# Fitting a minibinder to a Nitrospirota response regulatory domain

The site on this response regulatory domain-containing protein from Nitrospirota mixes greasy side chains with charged and polar ones across helices, strands and a loop. A binder has to cover the former without stranding the latter. None of these binders has been made or assayed, and all structures and outcomes are computed.

Target: MERYNILMVDDEPNVISSLKRIFMDEPYDIYEANSASEGLEMFKNHPIHVVISDERMPEVSGSEFLAMVRDKYPRTIRILLTGYASIEAAMKAINKGEIFRFFTKPWDETEIREAVRAAIVRYNIDSN

Starting binder: MKEELEEIFELLEEIAKKVKDDEKAQKKLVFYLNFQIEFYNFPEKRTKKKLRKMIRRLKRFLKKISQ

The binder has 67 residues, and every higher-numbered residue here belongs to the target. The starting design, initially the running best, lays its second helix across the target's Met91, Ile94, Phe100 and Phe102.

## F9N/N41W

With F9N/N41W, the binder is predicted to perform about like the running best, which stays. On the first helix, Asn9 hydrogen-bonds to target Asn95, where phenylalanine only rested. On the second, Trp41 extends asparagine's contact with Phe100 to Ile99 and Arg122, hydrogen-bonding to the Ile99 backbone. The added contacts bring no net gain.

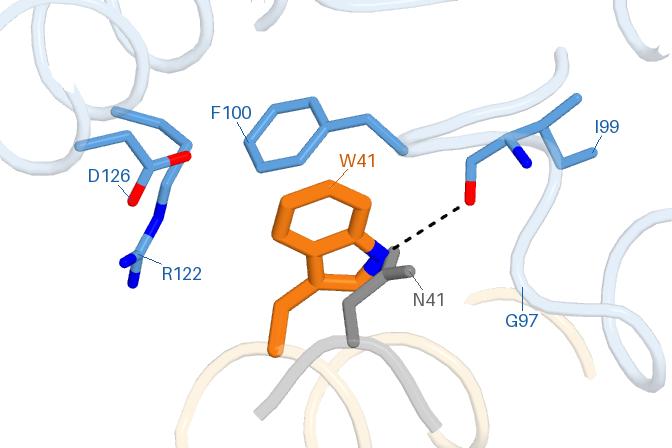
N41W near Ile99, Phe100 and Arg122, with the old side chain gray, the new one orange and target residues blue. In every panel, a dashed line is a polar contact in that particular model; a bond that most other predictions lack is treated as absent in the text.

## Q26Y/K27I

Under Q26Y/K27I, the modelled interface becomes weaker. In the second helix, Gln26 originally lies against target Tyr84 and Lys27 grazes it. The variant cannot be placed reliably, so contacts cannot explain the loss.

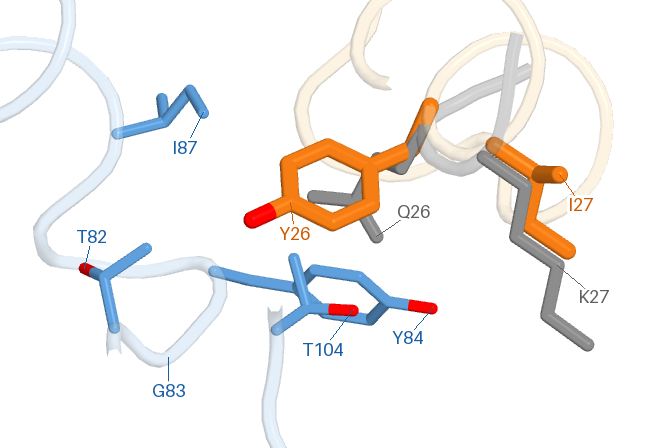
Q26Y/K27I beside the target's Tyr84, Ile87 and Thr104.

## F9Y/N41W/E44S

Consider F9Y/N41W/E44S, which is expected to worsen binding. It alters the residues facing Asn95 and Phe100, plus a loop glutamate with no lasting target contact. No dependable binding geometry emerges, and the responsible substitution is unknown.

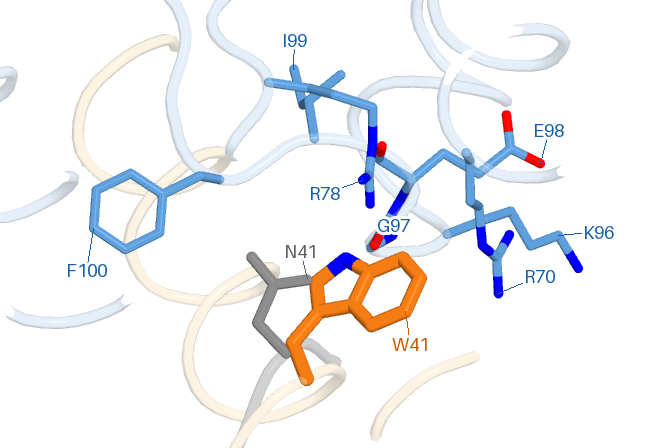
N41W near Gly97, Ile99 and Phe100, with the variant laid onto the earlier design's pose.

## L12F/F42M

What L12F/F42M does to predicted binding is reduce it. Leu12, in the first helix, starts at the fringe of target Met91, while loop residue Phe42 meets Phe100 and Arg122. Losing that ring may matter, but the variant's placement is too uncertain to tell.

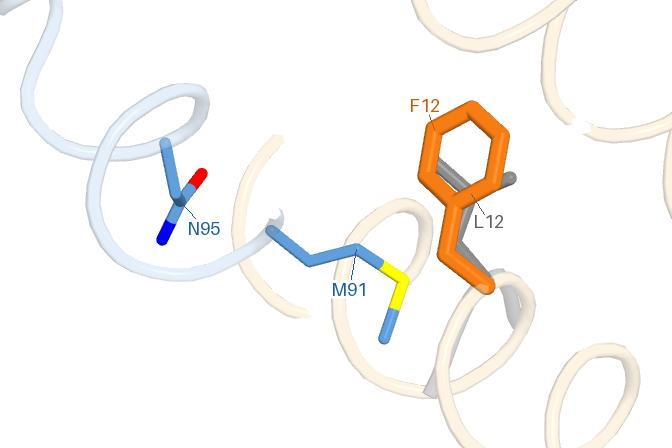
L12F beside the target's Met91 and Asn95.

## F9K/K20Y

When F9K/K20Y is introduced, computed binding holds roughly steady, and the running best is unchanged. Lys9 keeps phenylalanine's contact with Asn95. In the binder's loop, Tyr20 gives up lysine's salt bridge to Glu88 and only brushes Ala85, suggesting that this bridge is dispensable here.

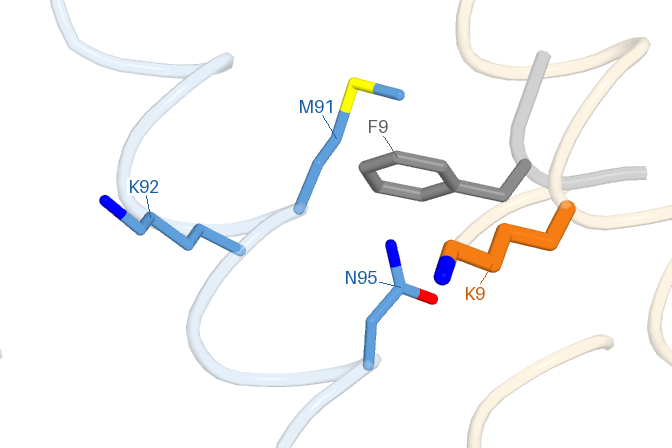
F9K near the target's Met91, Lys92 and Asn95.

## F9V/N41D/F42V

The F9V/N41D/F42V binder is predicted to underperform the running best. Valines replace the rings facing Asn95 and Phe100, and aspartate puts a charge where Asn41 met Phe100. Reduced nonpolar cover is a plausible cause, though no trustworthy complex is available to show it.

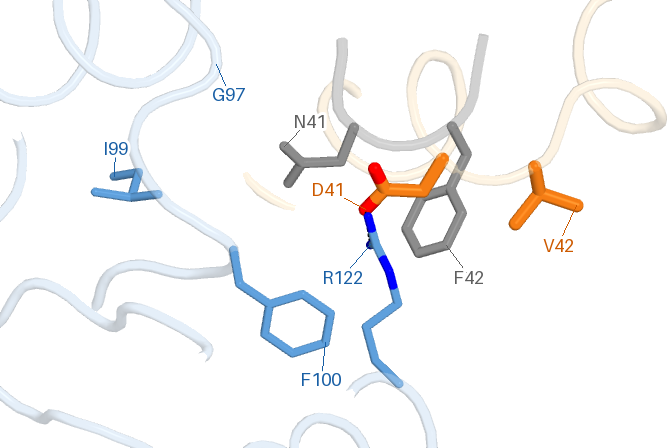
N41D/F42V near the target's Ile99, Phe100 and Arg122.

## E13I/K27V/I37M

Under E13I/K27V/I37M, the interface is expected to weaken. Glu13 and Lys27 are peripheral, skimming Met91 and Tyr84 respectively, whereas Ile37 sits centrally among Ile94, Ile99, Phe100 and Phe102. Flexible methionine may fit there less well, but the variant's docking is unresolved.

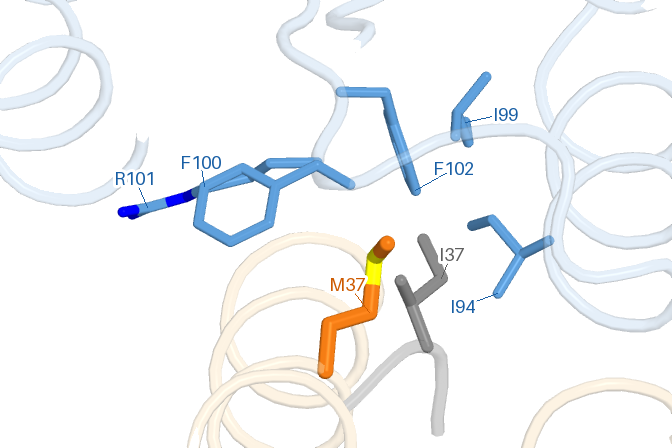
I37M among the target's Ile94, Ile99, Phe100 and Phe102.

## L33I/Q36Y/N41W

Consider L33I/Q36Y/N41W, which improves predicted binding and becomes the running best. All three lie on the second helix. Ile33 keeps leucine's contacts with Ile94 and Phe102 but lets go of Met91. Where glutamine hardly reached Asn95, Tyr36 leans on Ile94 and hydrogen-bonds to Asn95 and the Lys96 backbone.

Trp41 spreads beyond Phe100 to Ile77, Ile99 and Arg122, with hydrogen bonds to the Gly97 and Ile99 backbone and from its own backbone to Arg122. Large rings bearing polar groups seem suited to this mix of greasy side chains and exposed backbone. Tryptophan has appeared twice without a gain, however, so the credit belongs to the combination.

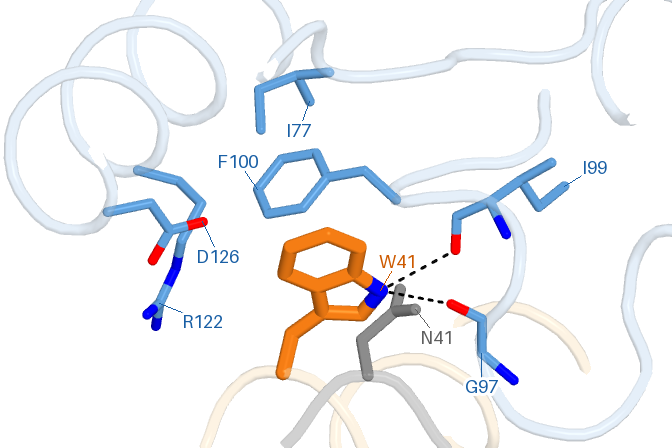
N41W among the target's Ile77, Gly97, Ile99, Phe100 and Arg122.

## L29I/I33L

Relative to the new running best, L29I/I33L reduces modelled binding. Position 29, on the second helix, loses its faint touch on Ile87. The restored Leu33 trades Ile94 for Met91, and Tyr36 also leaves Ile94. Uncovering that target isoleucine may be the cost.

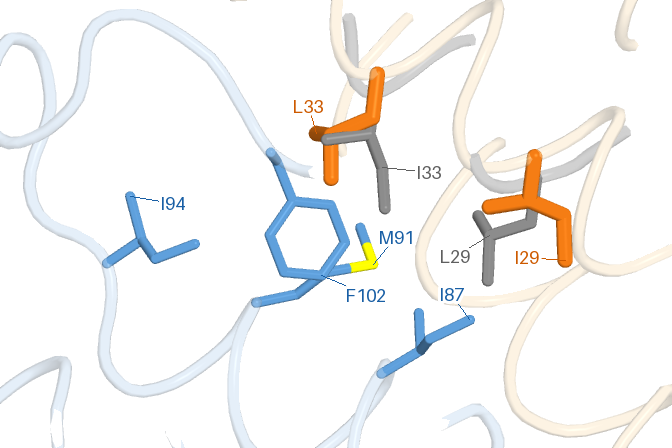
L29I/I33L near the target's Ile87, Met91, Ile94 and Phe102.

## F9R/K27R

When F9R/K27R is introduced, predicted binding declines. In the running best, Phe9 covers Met91, Ile94 and Asn95, and Lys27 lies along Tyr84. The arginines only graze Met91 and Tyr84, and Tyr36 loses its bond to Lys96. The thinner contact probably contributes.

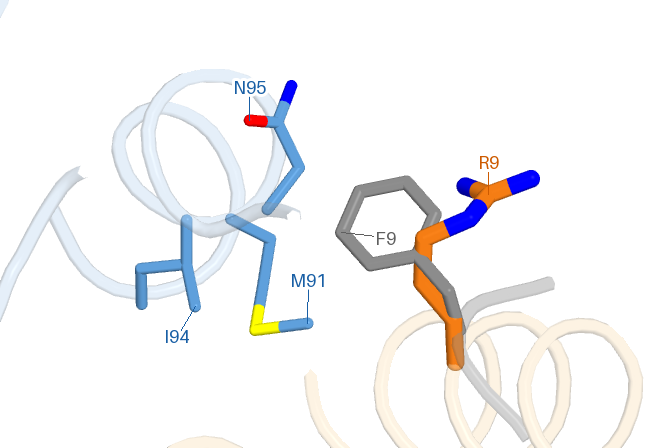
F9R beside the target's Met91, Ile94 and Asn95.

## F9L/K17Y/F42N

With F9L/K17Y/F42N, the binder is expected to fall short of the running best. Leu9 retains only Asn95, and Tyr17, on the first helix, meets Glu88 as lysine did. Asn42 gives up Phe100 for a marginal touch on Arg122. Removing both rings may leave too much nonpolar target surface exposed.

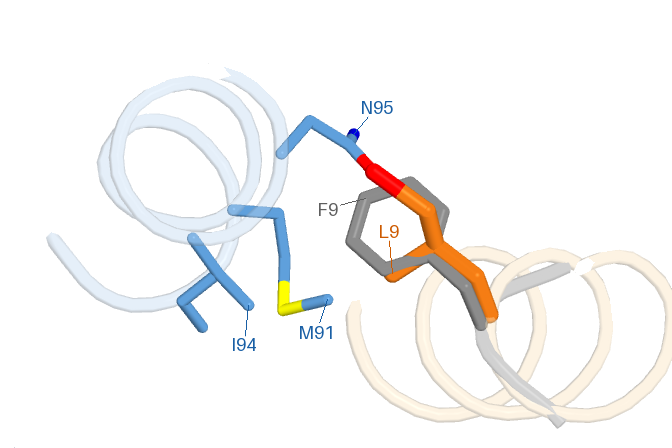
F9L beside the target's Met91, Ile94 and Asn95.

## Y36N/W41V

Under Y36N/W41V, the computed interface becomes much weaker, and no credible docking remains. These small side chains presumably cannot reach across the target's Ile94 to Phe100 stretch or reproduce the hydrogen bonds that Tyr36 and Trp41 make there.

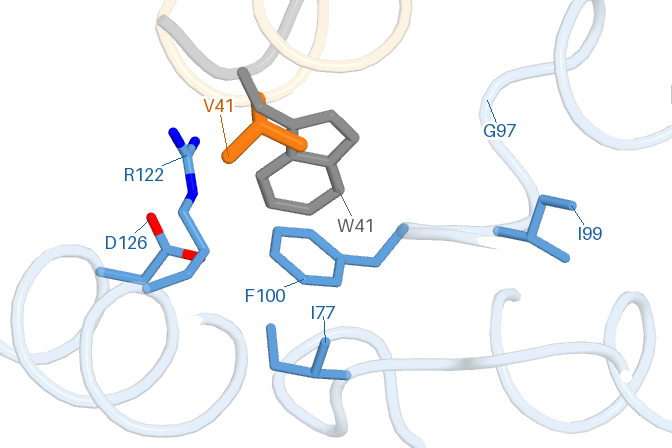
W41V near the target's Ile77, Ile99, Phe100 and Arg122.

## Y36Q/W41F

Consider Y36Q/W41F, which sharply worsens predicted binding. Gln36 merely skims Ile94 and lacks tyrosine's hydrogen bonds. Phe41 still meets Ile99 and Phe100 but loses Ile77, Arg122 and all of tryptophan's hydrogen bonds. Phenylalanine has no ring NH, so aromatic character alone may be insufficient, although the two substitutions cannot be separated.

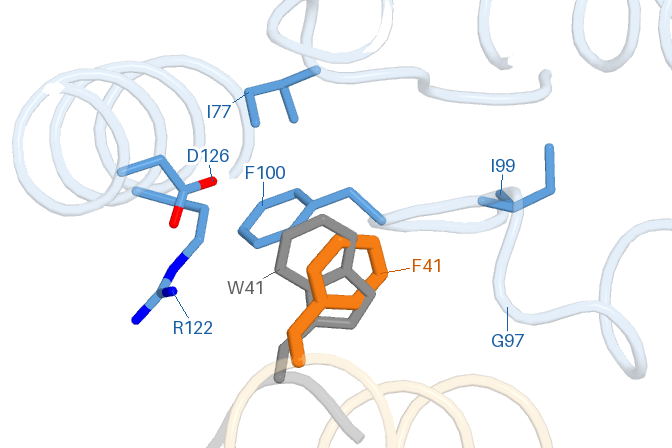
W41F near the target's Ile77, Gly97, Ile99 and Phe100.

## F9Y/F42Y

What F9Y/F42Y does to modelled binding is improve it, and both tyrosines are carried forward. Tyr9 releases Ile94, stays against Met91 and Asn95, and adds a hydrogen bond to the Met91 backbone. Tyr42 sits more loosely than phenylalanine, brushing Phe100, Ala118 and Arg122. Binder Asn34 also gains a hydrogen bond to Arg101. The new bonds may explain the gain, but F9Y was part of an earlier loss, so its value may depend on context.

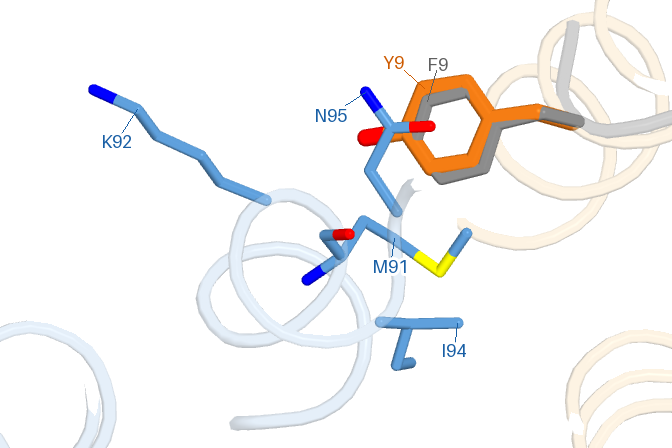
F9Y near the target's Met91, Lys92, Ile94 and Asn95.

## Y36E/W41Y

When Y36E/W41Y is introduced, predicted binding drops steeply. Glu36 scarcely reaches Ile94 and loses the bonds to Asn95 and Lys96. Tyr41 preserves contact with Ile99, Phe100 and Arg122, but not with Ile77, and the Ile99 backbone bond disappears. Every joint replacement of Tyr36 and Trp41 has been very costly, which argues for keeping the pair.

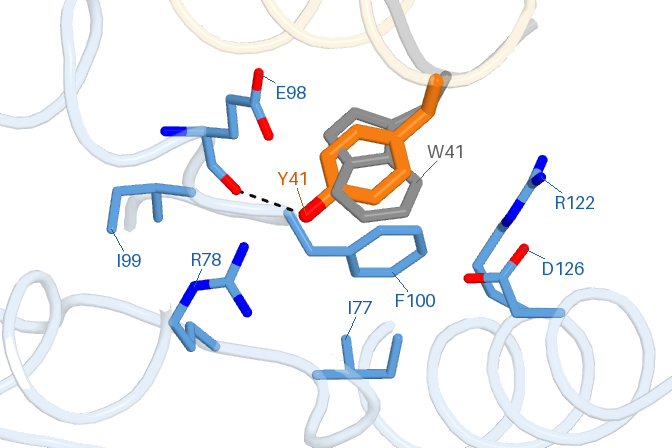
W41Y near the target's Ile77, Ile99, Phe100 and Arg122.

## A16L/K20R

The A16L/K20R binder is predicted to underperform the running best by a wide margin. Ala16, on the first helix, fits against Glu88 and Met91, while leucine meets Ile87 and Glu88 instead. Arg20 loses the Glu88 salt bridge, and the binder's Lys17, Gln26 and Ile33 each lose a contact. Since the bridge was given up earlier without evident cost, crowding by leucine is the likelier cause, though unproven.

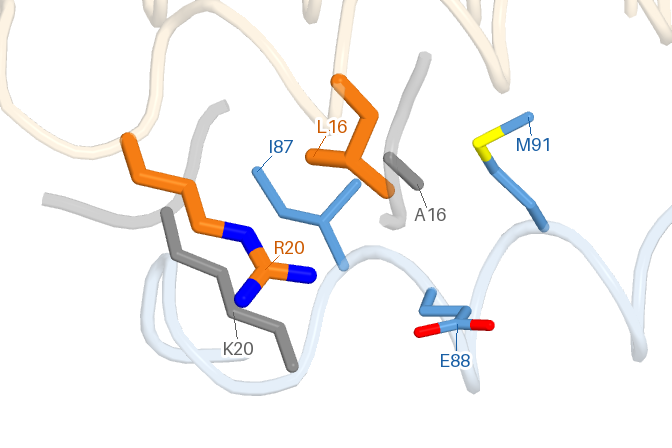
A16L/K20R beside the target's Ile87, Glu88 and Met91.

## I37L/E38D

Under I37L/E38D, the modelled interface becomes stronger, and both substitutions are kept. Leu37 holds on to Ile94, Ile99 and Arg101 and exchanges Phe100 for Gly97, while Tyr42 settles against Phe100. Next door on the second helix, Asp38 forms a salt bridge with Arg101, where glutamate had no stable partner. These gains apparently outweigh the lost hydrogen bonds from Asn34 to Arg101 and Tyr36 to Asn95.

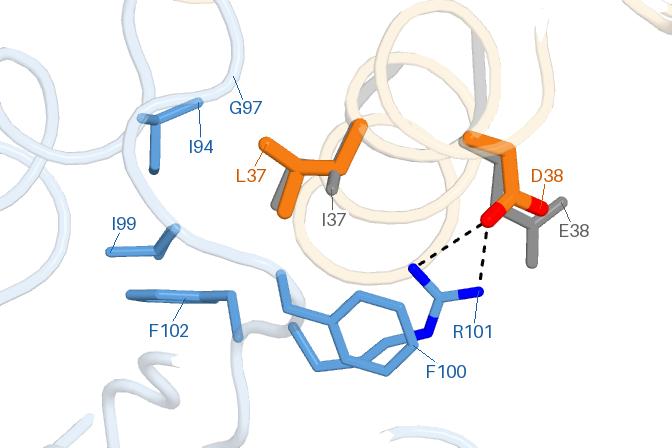
I37L/E38D near the target's Ile94, Gly97, Ile99 and Arg101.

## The resulting design and the target's preferences

The best design overall carries F9Y/L33I/Q36Y/I37L/E38D/N41W/F42Y. It is predicted to bind far better than the starting design, with a confidently modelled interface.

Final binder: MKEELEEIYELLEEIAKKVKDDEKAQKKLVFYINFYLDFYWYPEKRTKKKLRKMIRRLKRFLKKISQ

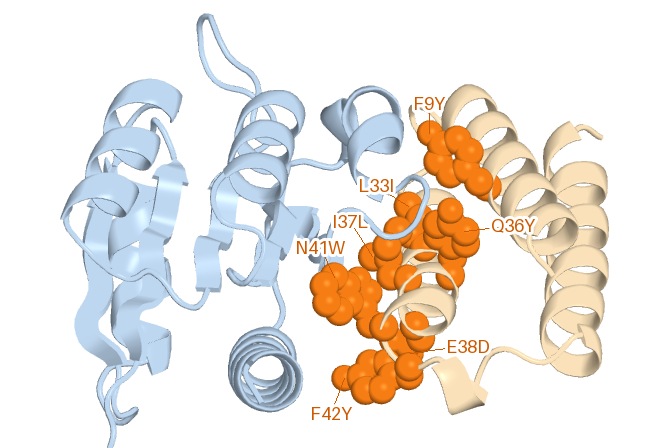
The whole final complex, with the target pale blue, the binder pale orange and side chains that differ from the start as orange spheres.

The predictions favor an aliphatic core on the binder's second helix, with Val30, Ile33 and Leu37 covering the target's Phe102, Ile94 and Ile99. Beside it, they most clearly favor Tyr36 and Trp41 together, large rings that cover nonpolar surface while hydrogen-bonding to the backbone of the target's Lys96 to Ile99 loop. Asn34 bonds to the Phe102 backbone, and Asp38 pairs with Arg101.

Around the edges, they favor tyrosine at binder position 9 against Met91 and Asn95, a ring at 42 against Phe100, a small residue at 16, and Gln26 and Lys27 beside Tyr84. These preferences are inferred from combined substitutions. The changes to avoid most are shrinking the Tyr36 and Trp41 pair and enlarging positions 16 and 20 together.